Side-chain swaps in a minibinder against a PA2169 family protein

The target is a four-helix-bundle protein of the PA2169 family, from Sphingomonadales. The site spreads over several of its helices and nearby loop residues, including the C-terminal tail, and mixes charged side chains with tyrosines and aliphatic residues.

Target sequence: MAAAGNTLDDARKEYNNCLVELHNENVEAKTSASGFRKIADEGCAEERKKYTSIMIAEEKRYGSNQAEATDYANEEADGVAAYIKSAFAENADKGIKLVPEQ

Starting minibinder, 79 residues: MTEEEAEARRRQEARRYNFQQEAELEELMERLAGLDDDDGEEREELLRQVRERIQALAHREGFDPEKIARYWKKLKRLQ

Modelled complex:
């Protein structure tokens, strides 16, 4: 079940977990919500690129052109990051940390 | 654990559950894509399971309908 290989989901998990670590570090550092949004936008670039590259390749295999696949992949990656940014805005002043996925 | 921590944990777990459901759907779609053209019985069973999973996700409150449309588009490409 959950042990089966899923290259796309593994890459999403790696991007998520990198952002979770960034979130927790900035909770400790007492970074502002606006500051964290910039840090998250620029952070975990290698993990984001891997995730979007795999998704672009899959979307093209299913019939999307390059532009369509790229837009969708960025939308999905932005969704992963948006959750973490929103959680930071709610959690940081309370010292609440997130848990990475296994 | 405070109530705020518990709520944050529940939100994180709910999000993880949704990703897990999507990952399982994606695995079924990859299995379907990898079948030989003539594996009819397994193909029909996988098609049934994929359709059922997309419909289940579509009925989840707040699940993105654009993403559902993309899952249907992917399935159509495999048929």
């Amino acid at each position: 079940m959950a042990a089966a290989g899923n290259t796309l989901d593994d890459a999403r998990k790696e991007y998520n977990n990198c952002l979770v670590e960034l979130h927790n570090e900035n909770v400790e550092a007492k970074t502002s919500a606006s500051g964290f949004r910039k840090i998250a936008d620029e952070g975990c670039a290698e993990e984001r690129k891997k995730y979007t590259s795999i998704m672009i390749a899959e979307e093209k295999r299913y019939g999307s052109n390059q532009a369509e696949a790229t837009d969708y992949a960025n939308e999905e990656a932005d969704g992963v990051a948006a959750y973490i940014k929103s959680a930071f805005a709610e959690n940081a002043d309370k010292g609440i940390k997130l848990v990475p996925e296994q | 654990m405070t109530e705020e921590e518990a709520e944050a944990r529940r939100r994180q777990e709910a999000r993880r559950y949704n990703f897990q459901q999507e990952a399982e759907l994606e695995e079924l779609m990859e299995r379907l894509a990898g079948l030989d053209d003539d594996d009819g019985e397994e193909r029909e069973e996988l098609l049934r399971q994929v359709r059922e999973r997309i419909q289940a996700l579509a009925h989840r409150e707040g699940f993105d309908p654009e993403k559902i449309a993309r899952y249907w588009k992917k399935l159509k490409r495999l048929q």

Nothing here is measured at the bench: all structures and effects on binding are computed. Each step applies one or more swaps to the template, the best design so far, and is compared with it. Swaps are always in the binder, which meets the target through helices 1 and 3.

The first step, R15I in helix 1, is predicted to be neutral. The arginine hydrogen-bonds to target N16 and the backbone of target V80 while resting on target Y83. Isoleucine keeps only the packing, and binder R16 gains hydrogen bonds to the target backbone at V99 and P100. The lost bonds appear dispensable or compensated. The template stays as it is.

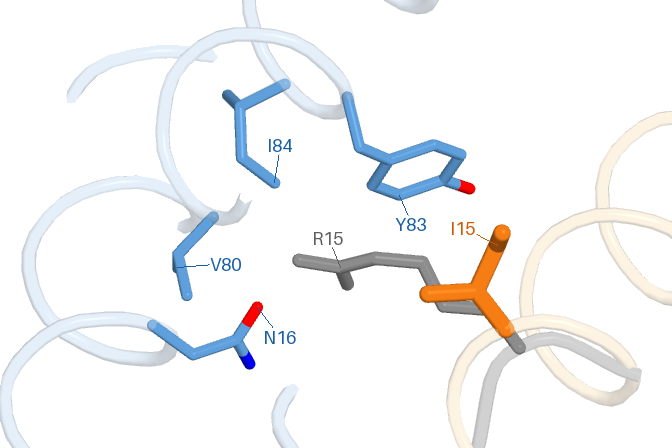
R15I beside target N16, V80, Y83 and I84, with the old side chain gray, the new one orange and target residues blue. These views use one predicted model apiece and draw its polar contacts as dashes; only those that persist from model to model count as bonds in the text.

With E27R, M29V and A33Q, farther along helix 1, predicted affinity decreases. V29 and Q33 settle against target Y62, which their predecessors only graze. However, R27 draws away from target N6, binder L78 leaves Y62, and binder Q12 loses its backbone hydrogen bond to target Y83. These losses may outweigh the new packing, and the swaps are dropped.

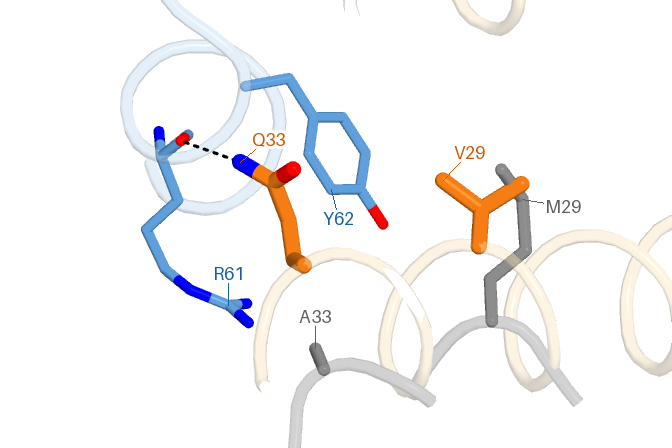
A33Q and M29V with target R61 and Y62.

Pairing E4K with A8G near the start of helix 1 is predicted to destabilize the complex greatly. In the template, E4 lies against target K94, and A8 is at the edge of contact with target Y83, N91 and I96. The variant cannot be placed reliably and is discarded. Repulsion between lysines and a helix loosened by glycine are both plausible causes.

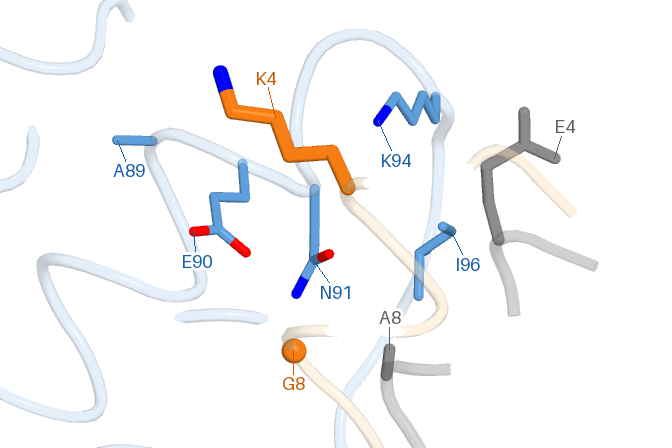
A8G and E4K, overlaid on the template's pose, near target E90, N91, K94 and I96.

The helix 1 combination E4I, E5D and E26F scores far below the template and is set aside. The original glutamates contact target K94, contact target I96 and skim target N6 and L8, respectively. The variant's binding mode is uncertain, so the cause is unresolved, although the acid next to K94 is again removed.

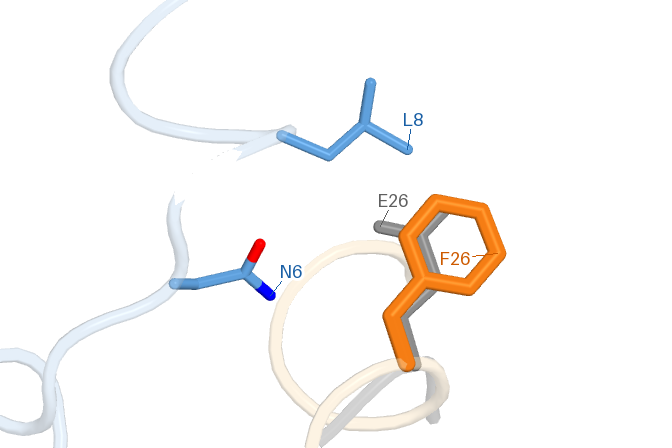
E26F, overlaid on the template's pose, near target N6 and L8.

E30W in helix 1 leaves predicted affinity about the same. Glutamate forms a salt bridge with target R61 but sits close to the like charge of target E58. Tryptophan packs on both, while binder E26 and M29 gain contacts with target Y62. Packing seems to replace a mixed electrostatic contribution evenly, and the swap is not kept.

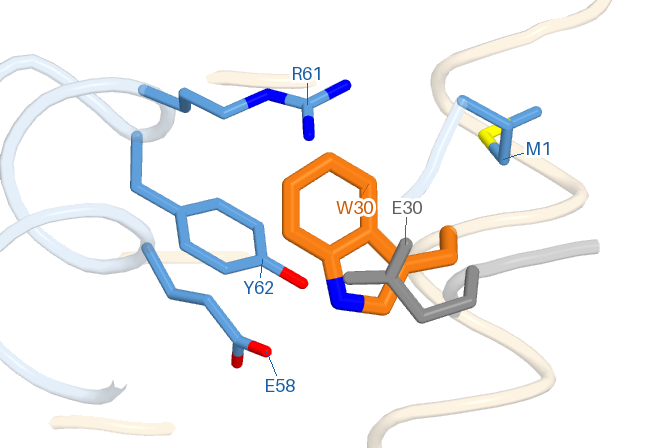
E30W among target E58, R61 and Y62.

One turn back, E27L scores level with the template and is not adopted. Glutamate rests on target N6, whereas leucine rests on target A3. Exchanging one contact near the target's N terminus for another apparently matters little.

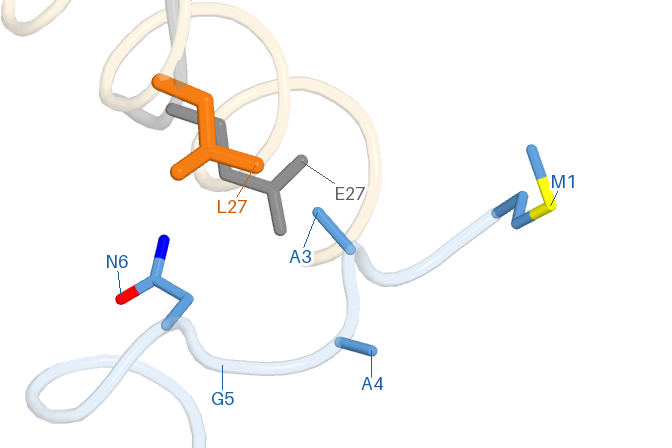
E27L with the target's N-terminal residues, including A3 and N6.

Together, Q12Y and F19W in helix 1 are predicted to be strongly deleterious. Q12 fits against target Y83, L98 and V99 and hydrogen-bonds to the V99 backbone, while F19 lies on target R12. The variant has no dependable placement and is rejected. Larger rings may crowd these sites, but their separate effects are unknown.

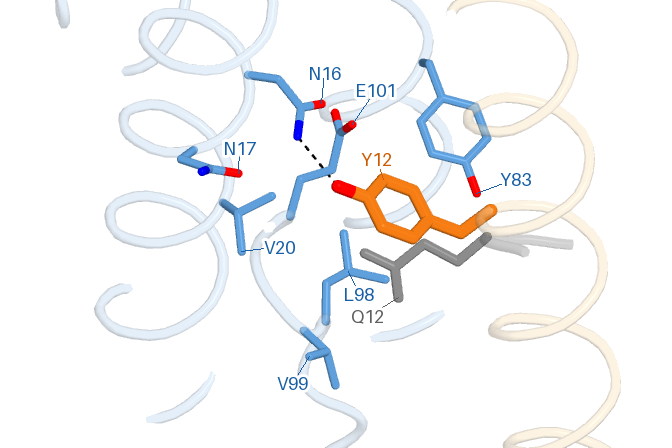
Q12Y with target V20, Y83, L98 and V99.

Predicted affinity decreases when E4T and E27K in helix 1 accompany R70A in helix 3. In the template, E4 touches target K94, E27 touches target N6, and R70 pairs with target E59 while lying on target Y72. None of the replacements holds a consistent contact, and the binder sits differently, perhaps because these separate footholds vanish together. The template is unchanged.

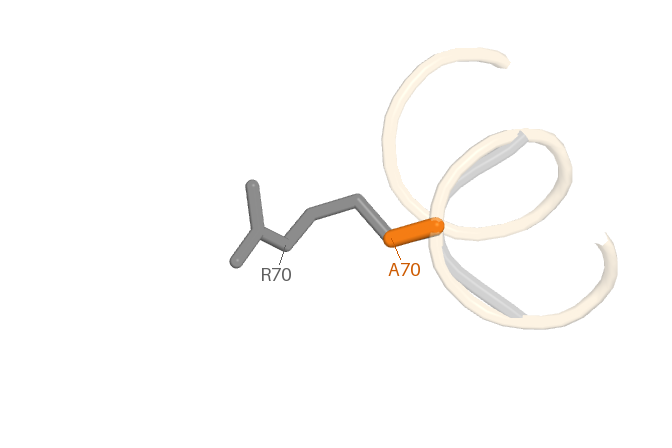
R70A, with the earlier binder overlaid on the variant's pose and no target residue near enough to draw.

A step combining Q12M and A23T in helix 1 scores far below the template and is discarded. Methionine lacks the amide that bonds to the target V99 backbone. Threonine adds a branched, less helix-friendly side chain where A23 sits against target D9 and bonds through its backbone to target N6. Either could be responsible, as no trustworthy complex emerges.

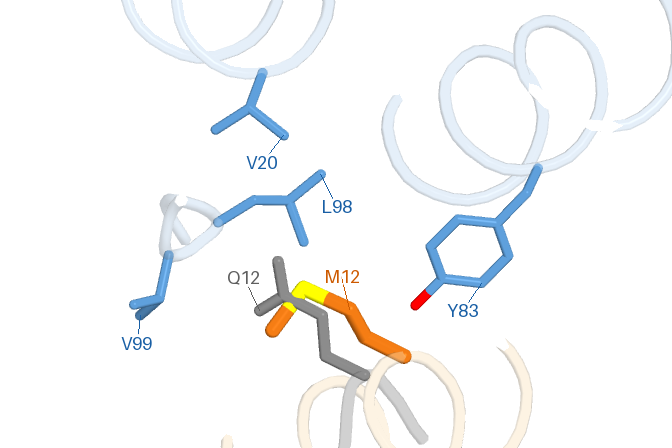
Q12M with target V20, Y83, L98 and V99.

The helix 1 swaps A8Q and R15L are predicted to stabilize the complex. Q8 spans a gap that alanine leaves, hydrogen-bonding to target Y83 and N91 and contacting target L98. L15 gives up the arginine's hydrogen bonds but stays on Y83. Binder R16 gains bonds to the target V99 and P100 backbone and a salt bridge with target E101, while binder Q12 loses its backbone bond to Y83. The richer network probably helps, though neither swap is tested alone. Both enter the template.

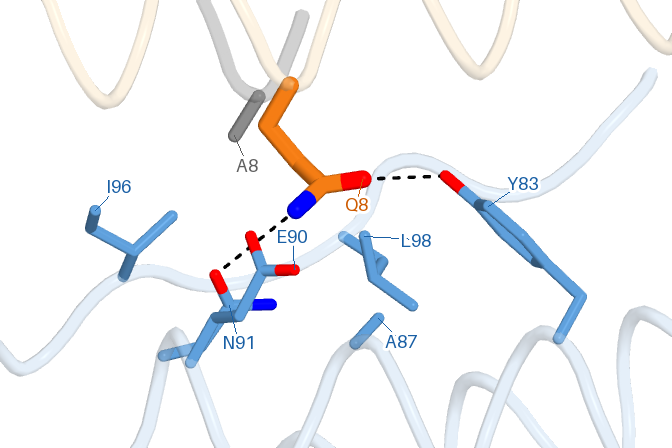
A8Q with target Y83, N91, I96 and L98.

E30D in helix 1 with K74Y in helix 3 is predicted to be deleterious. D30 keeps the salt bridge to target R61 and avoids target E58. Y74 still meets target Y62, but trades a salt bridge with target E59 for a hydrogen bond and packing. Binder M29 gains contact with Y62 and binder R70 pairs with target E75, yet binder R16 loses its bonds to the tail backbone and binder L78 leaves Y62. The losses seem to dominate, so neither swap is kept.

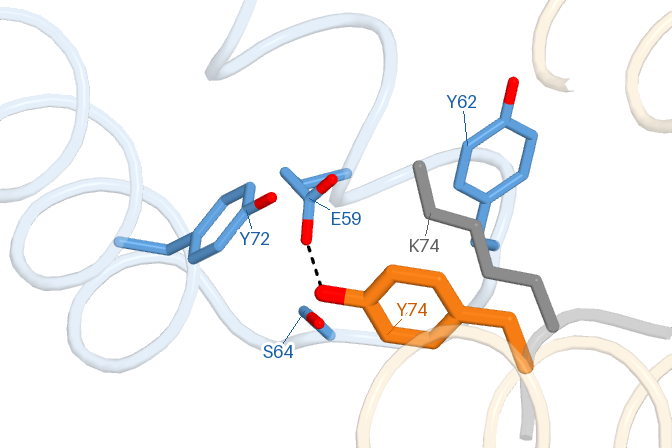
K74Y with target E59, Y62, S64 and Y72.

With R16Y alone in helix 1, predicted affinity increases. Tyrosine forfeits the salt bridge to target E101 and the bond to the target P100 backbone. It keeps the bond to the target V99 backbone, adds one to target N16, and lies against P100 and E101. Binder Q12 also packs on V99, and binder E30 hydrogen-bonds to target Y62. A rigid ring with a polar tip may suit this junction of helix and tail better than a flexible charge. Y16 is carried forward.

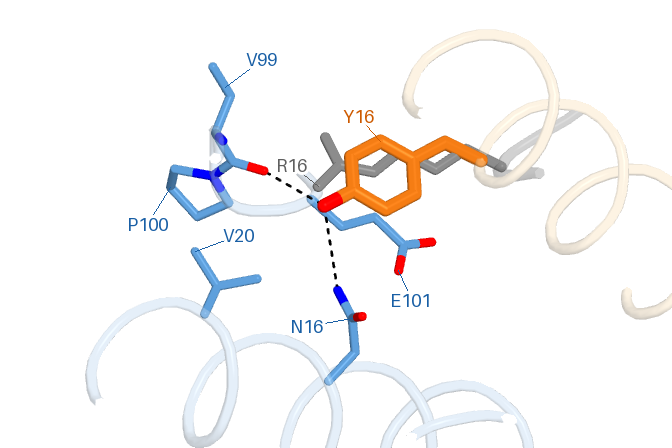
R16Y with target N16, V20, V99, P100 and E101.

Introducing E5Y, R11Y and F19E along helix 1 sharply decreases predicted affinity. These swaps replace the side chains that touch target I96, pair with target E90 and cover target R12, respectively. The variant's position is too uncertain to interpret, although E19 could be repelled by nearby target D9 and E101. All are dropped.

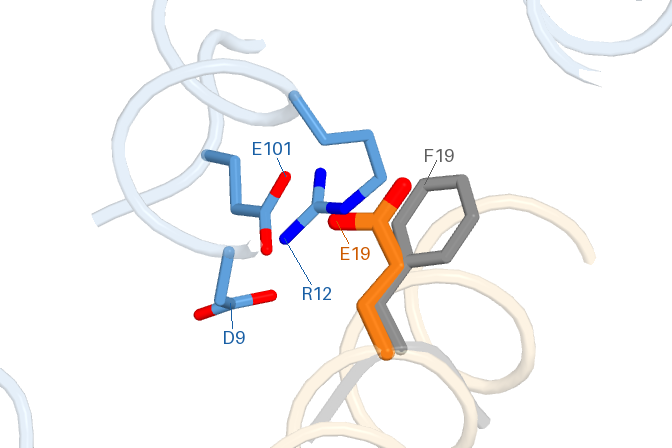
F19E, overlaid on the template's pose, near target D9, R12 and E101.

A33L in helix 1, with E66R and R70Q in helix 3, is predicted to be beneficial. Leucine reaches target R61 and Y62 where alanine has no lasting contact. R66 only brushes target E75 but removes a like-charge pairing. Q70 stays on target Y72 and meets target E59 with a hydrogen bond in place of a salt bridge. Binder M29 and E30 gain contacts with Y62, and binder K74 packs on E59. Added packing and reduced repulsion may both contribute, and all three swaps join the template.

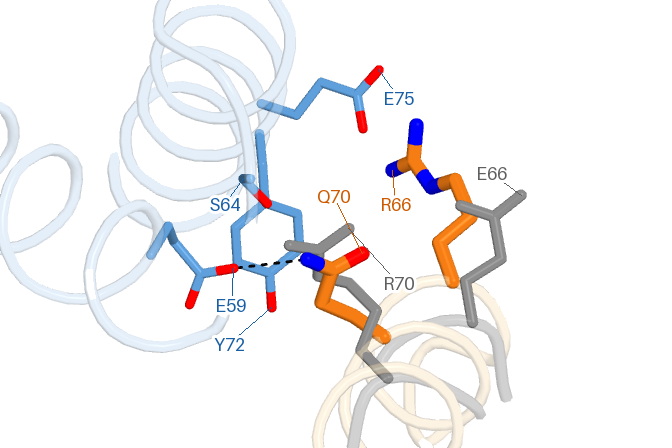
R70Q and E66R with target E59, S64, Y72 and E75.

T2S in the N-terminal loop and M29L in helix 1 are together predicted to be neutral. Position 2 has no persistent target contact either way. Leucine reproduces methionine's packing and backbone hydrogen bond with target Y62, as befits a similar hydrophobic residue. Binder A23 loses its bond to target N6 without evident cost, and the template stands.

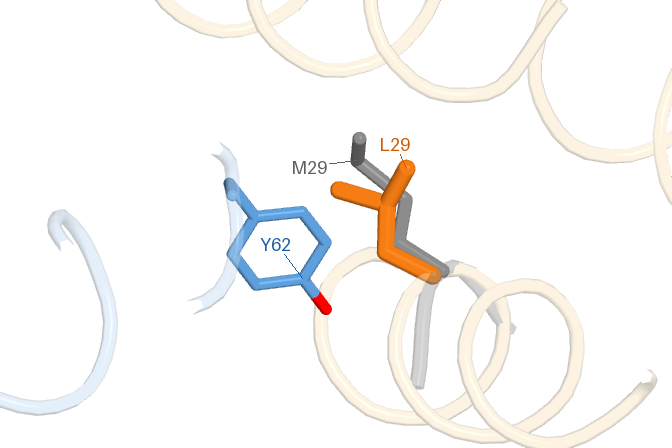
M29L beside target Y62.

Predicted affinity holds steady with E5Q in helix 1 and K74N in helix 3. Q5 still rests on target I96, and N74 hydrogen-bonds to target E59 while touching target Y62, suggesting that neither original charge is essential. Binder E27 gains contact with target N6, while binder M29 and E30 lose some contacts with Y62. The swaps are not adopted.

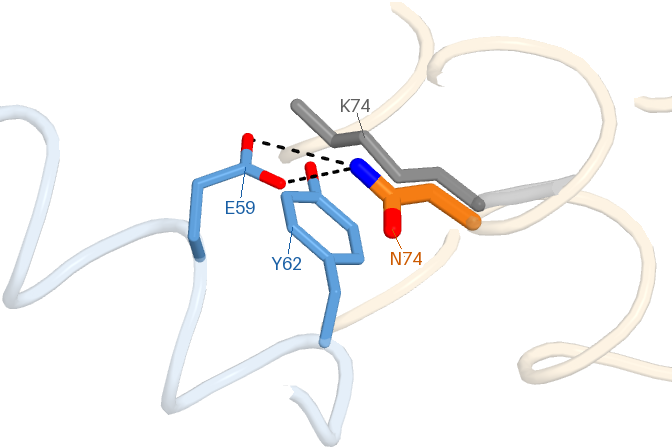
K74N with target E59 and Y62.

Combining T2S and M29L with the helix 1 swap A23H scores about the same as the template, which is retained. Histidine stays on target D9 without the backbone bond to target N6, and S2 and L29 behave as before. Binder R77 gains a bond to the target G63 backbone, possibly offsetting packing lost by binder E30 and K74.

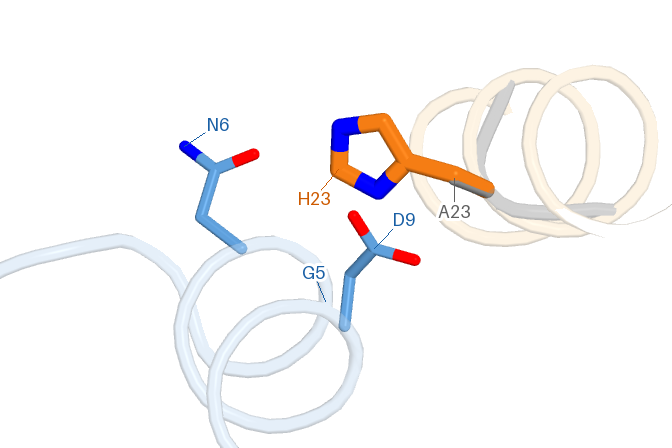
A23H with target G5, N6 and D9.

R11K and Y16I in helix 1, with Q70R in helix 3, are predicted to destabilize the complex severely. K11 preserves the salt bridge to target E90. I16 touches only target E101, losing the tyrosine's hydrogen bonds and its packing on target P100. R70 lies on target Y72 but has no bond to target E59. Lost hydrogen bonding is a likely contributor, though no single swap can be blamed, and the variant is rejected.

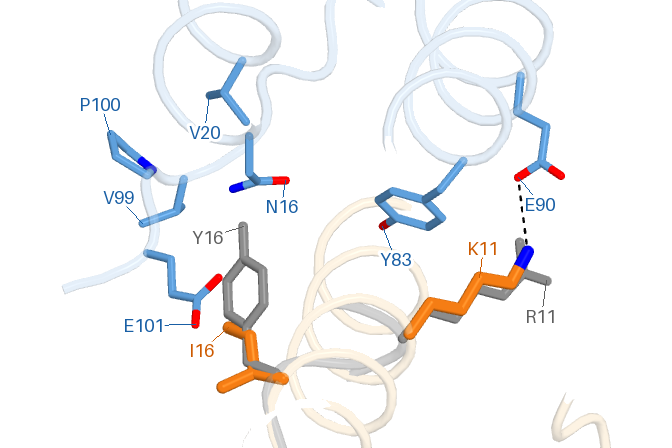
Y16I and R11K with target N16, E90, V99, P100 and E101.

The best design carries A8Q, R15L, R16Y, A33L, E66R and R70Q. It scores far above the starting design, and its interface is predicted with confidence.

Final sequence: MTEEEAEQRRRQEALYYNFQQEAELEELMERLLGLDDDDGEEREELLRQVRERIQALAHREGFDPRKIAQYWKKLKRLQ

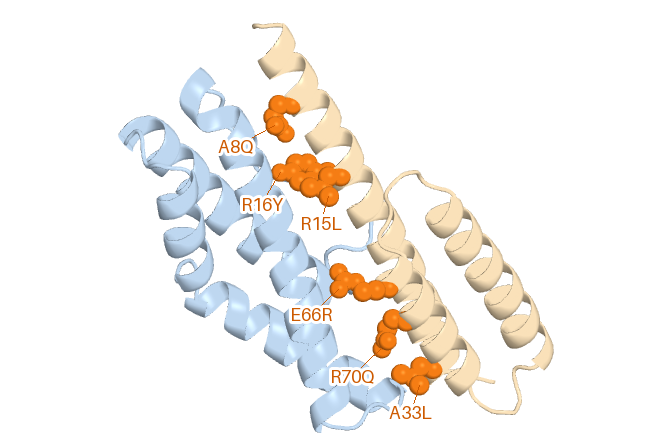
The final complex, with the target pale blue, the binder pale orange and side chains that differ from the start as orange spheres.

The predictions favor a binder whose first helix fits closely against target Y83 and the tail from I96 to E101. Glutamines at binder positions 8 and 12 combine hydrogen bonds with packing there, and an aliphatic residue suffices at 15. Tyrosine at 16, linking target N16 to the tail, is the one gain traced to a single swap. Around these, the best design keeps an acid at 4 for target K94, a base at 11 for target E90 and phenylalanine at 19 for target R12.

At the second patch, around target E59, R61 and Y62, the predictions favor hydrophobic side chains at binder positions 29, 33 and 78, hydrogen-bond donors at 70 and 74, and no acid at 66, though this evidence comes from combined swaps. Binder positions 27 and 30 tolerate leucine and tryptophan, respectively, without gain. The changes to avoid, each seen only alongside others, are replacing binder E4, Q12 or F19, putting glycine at 8, isoleucine at 16 or tyrosine at 74, and cutting position 70 back to alanine.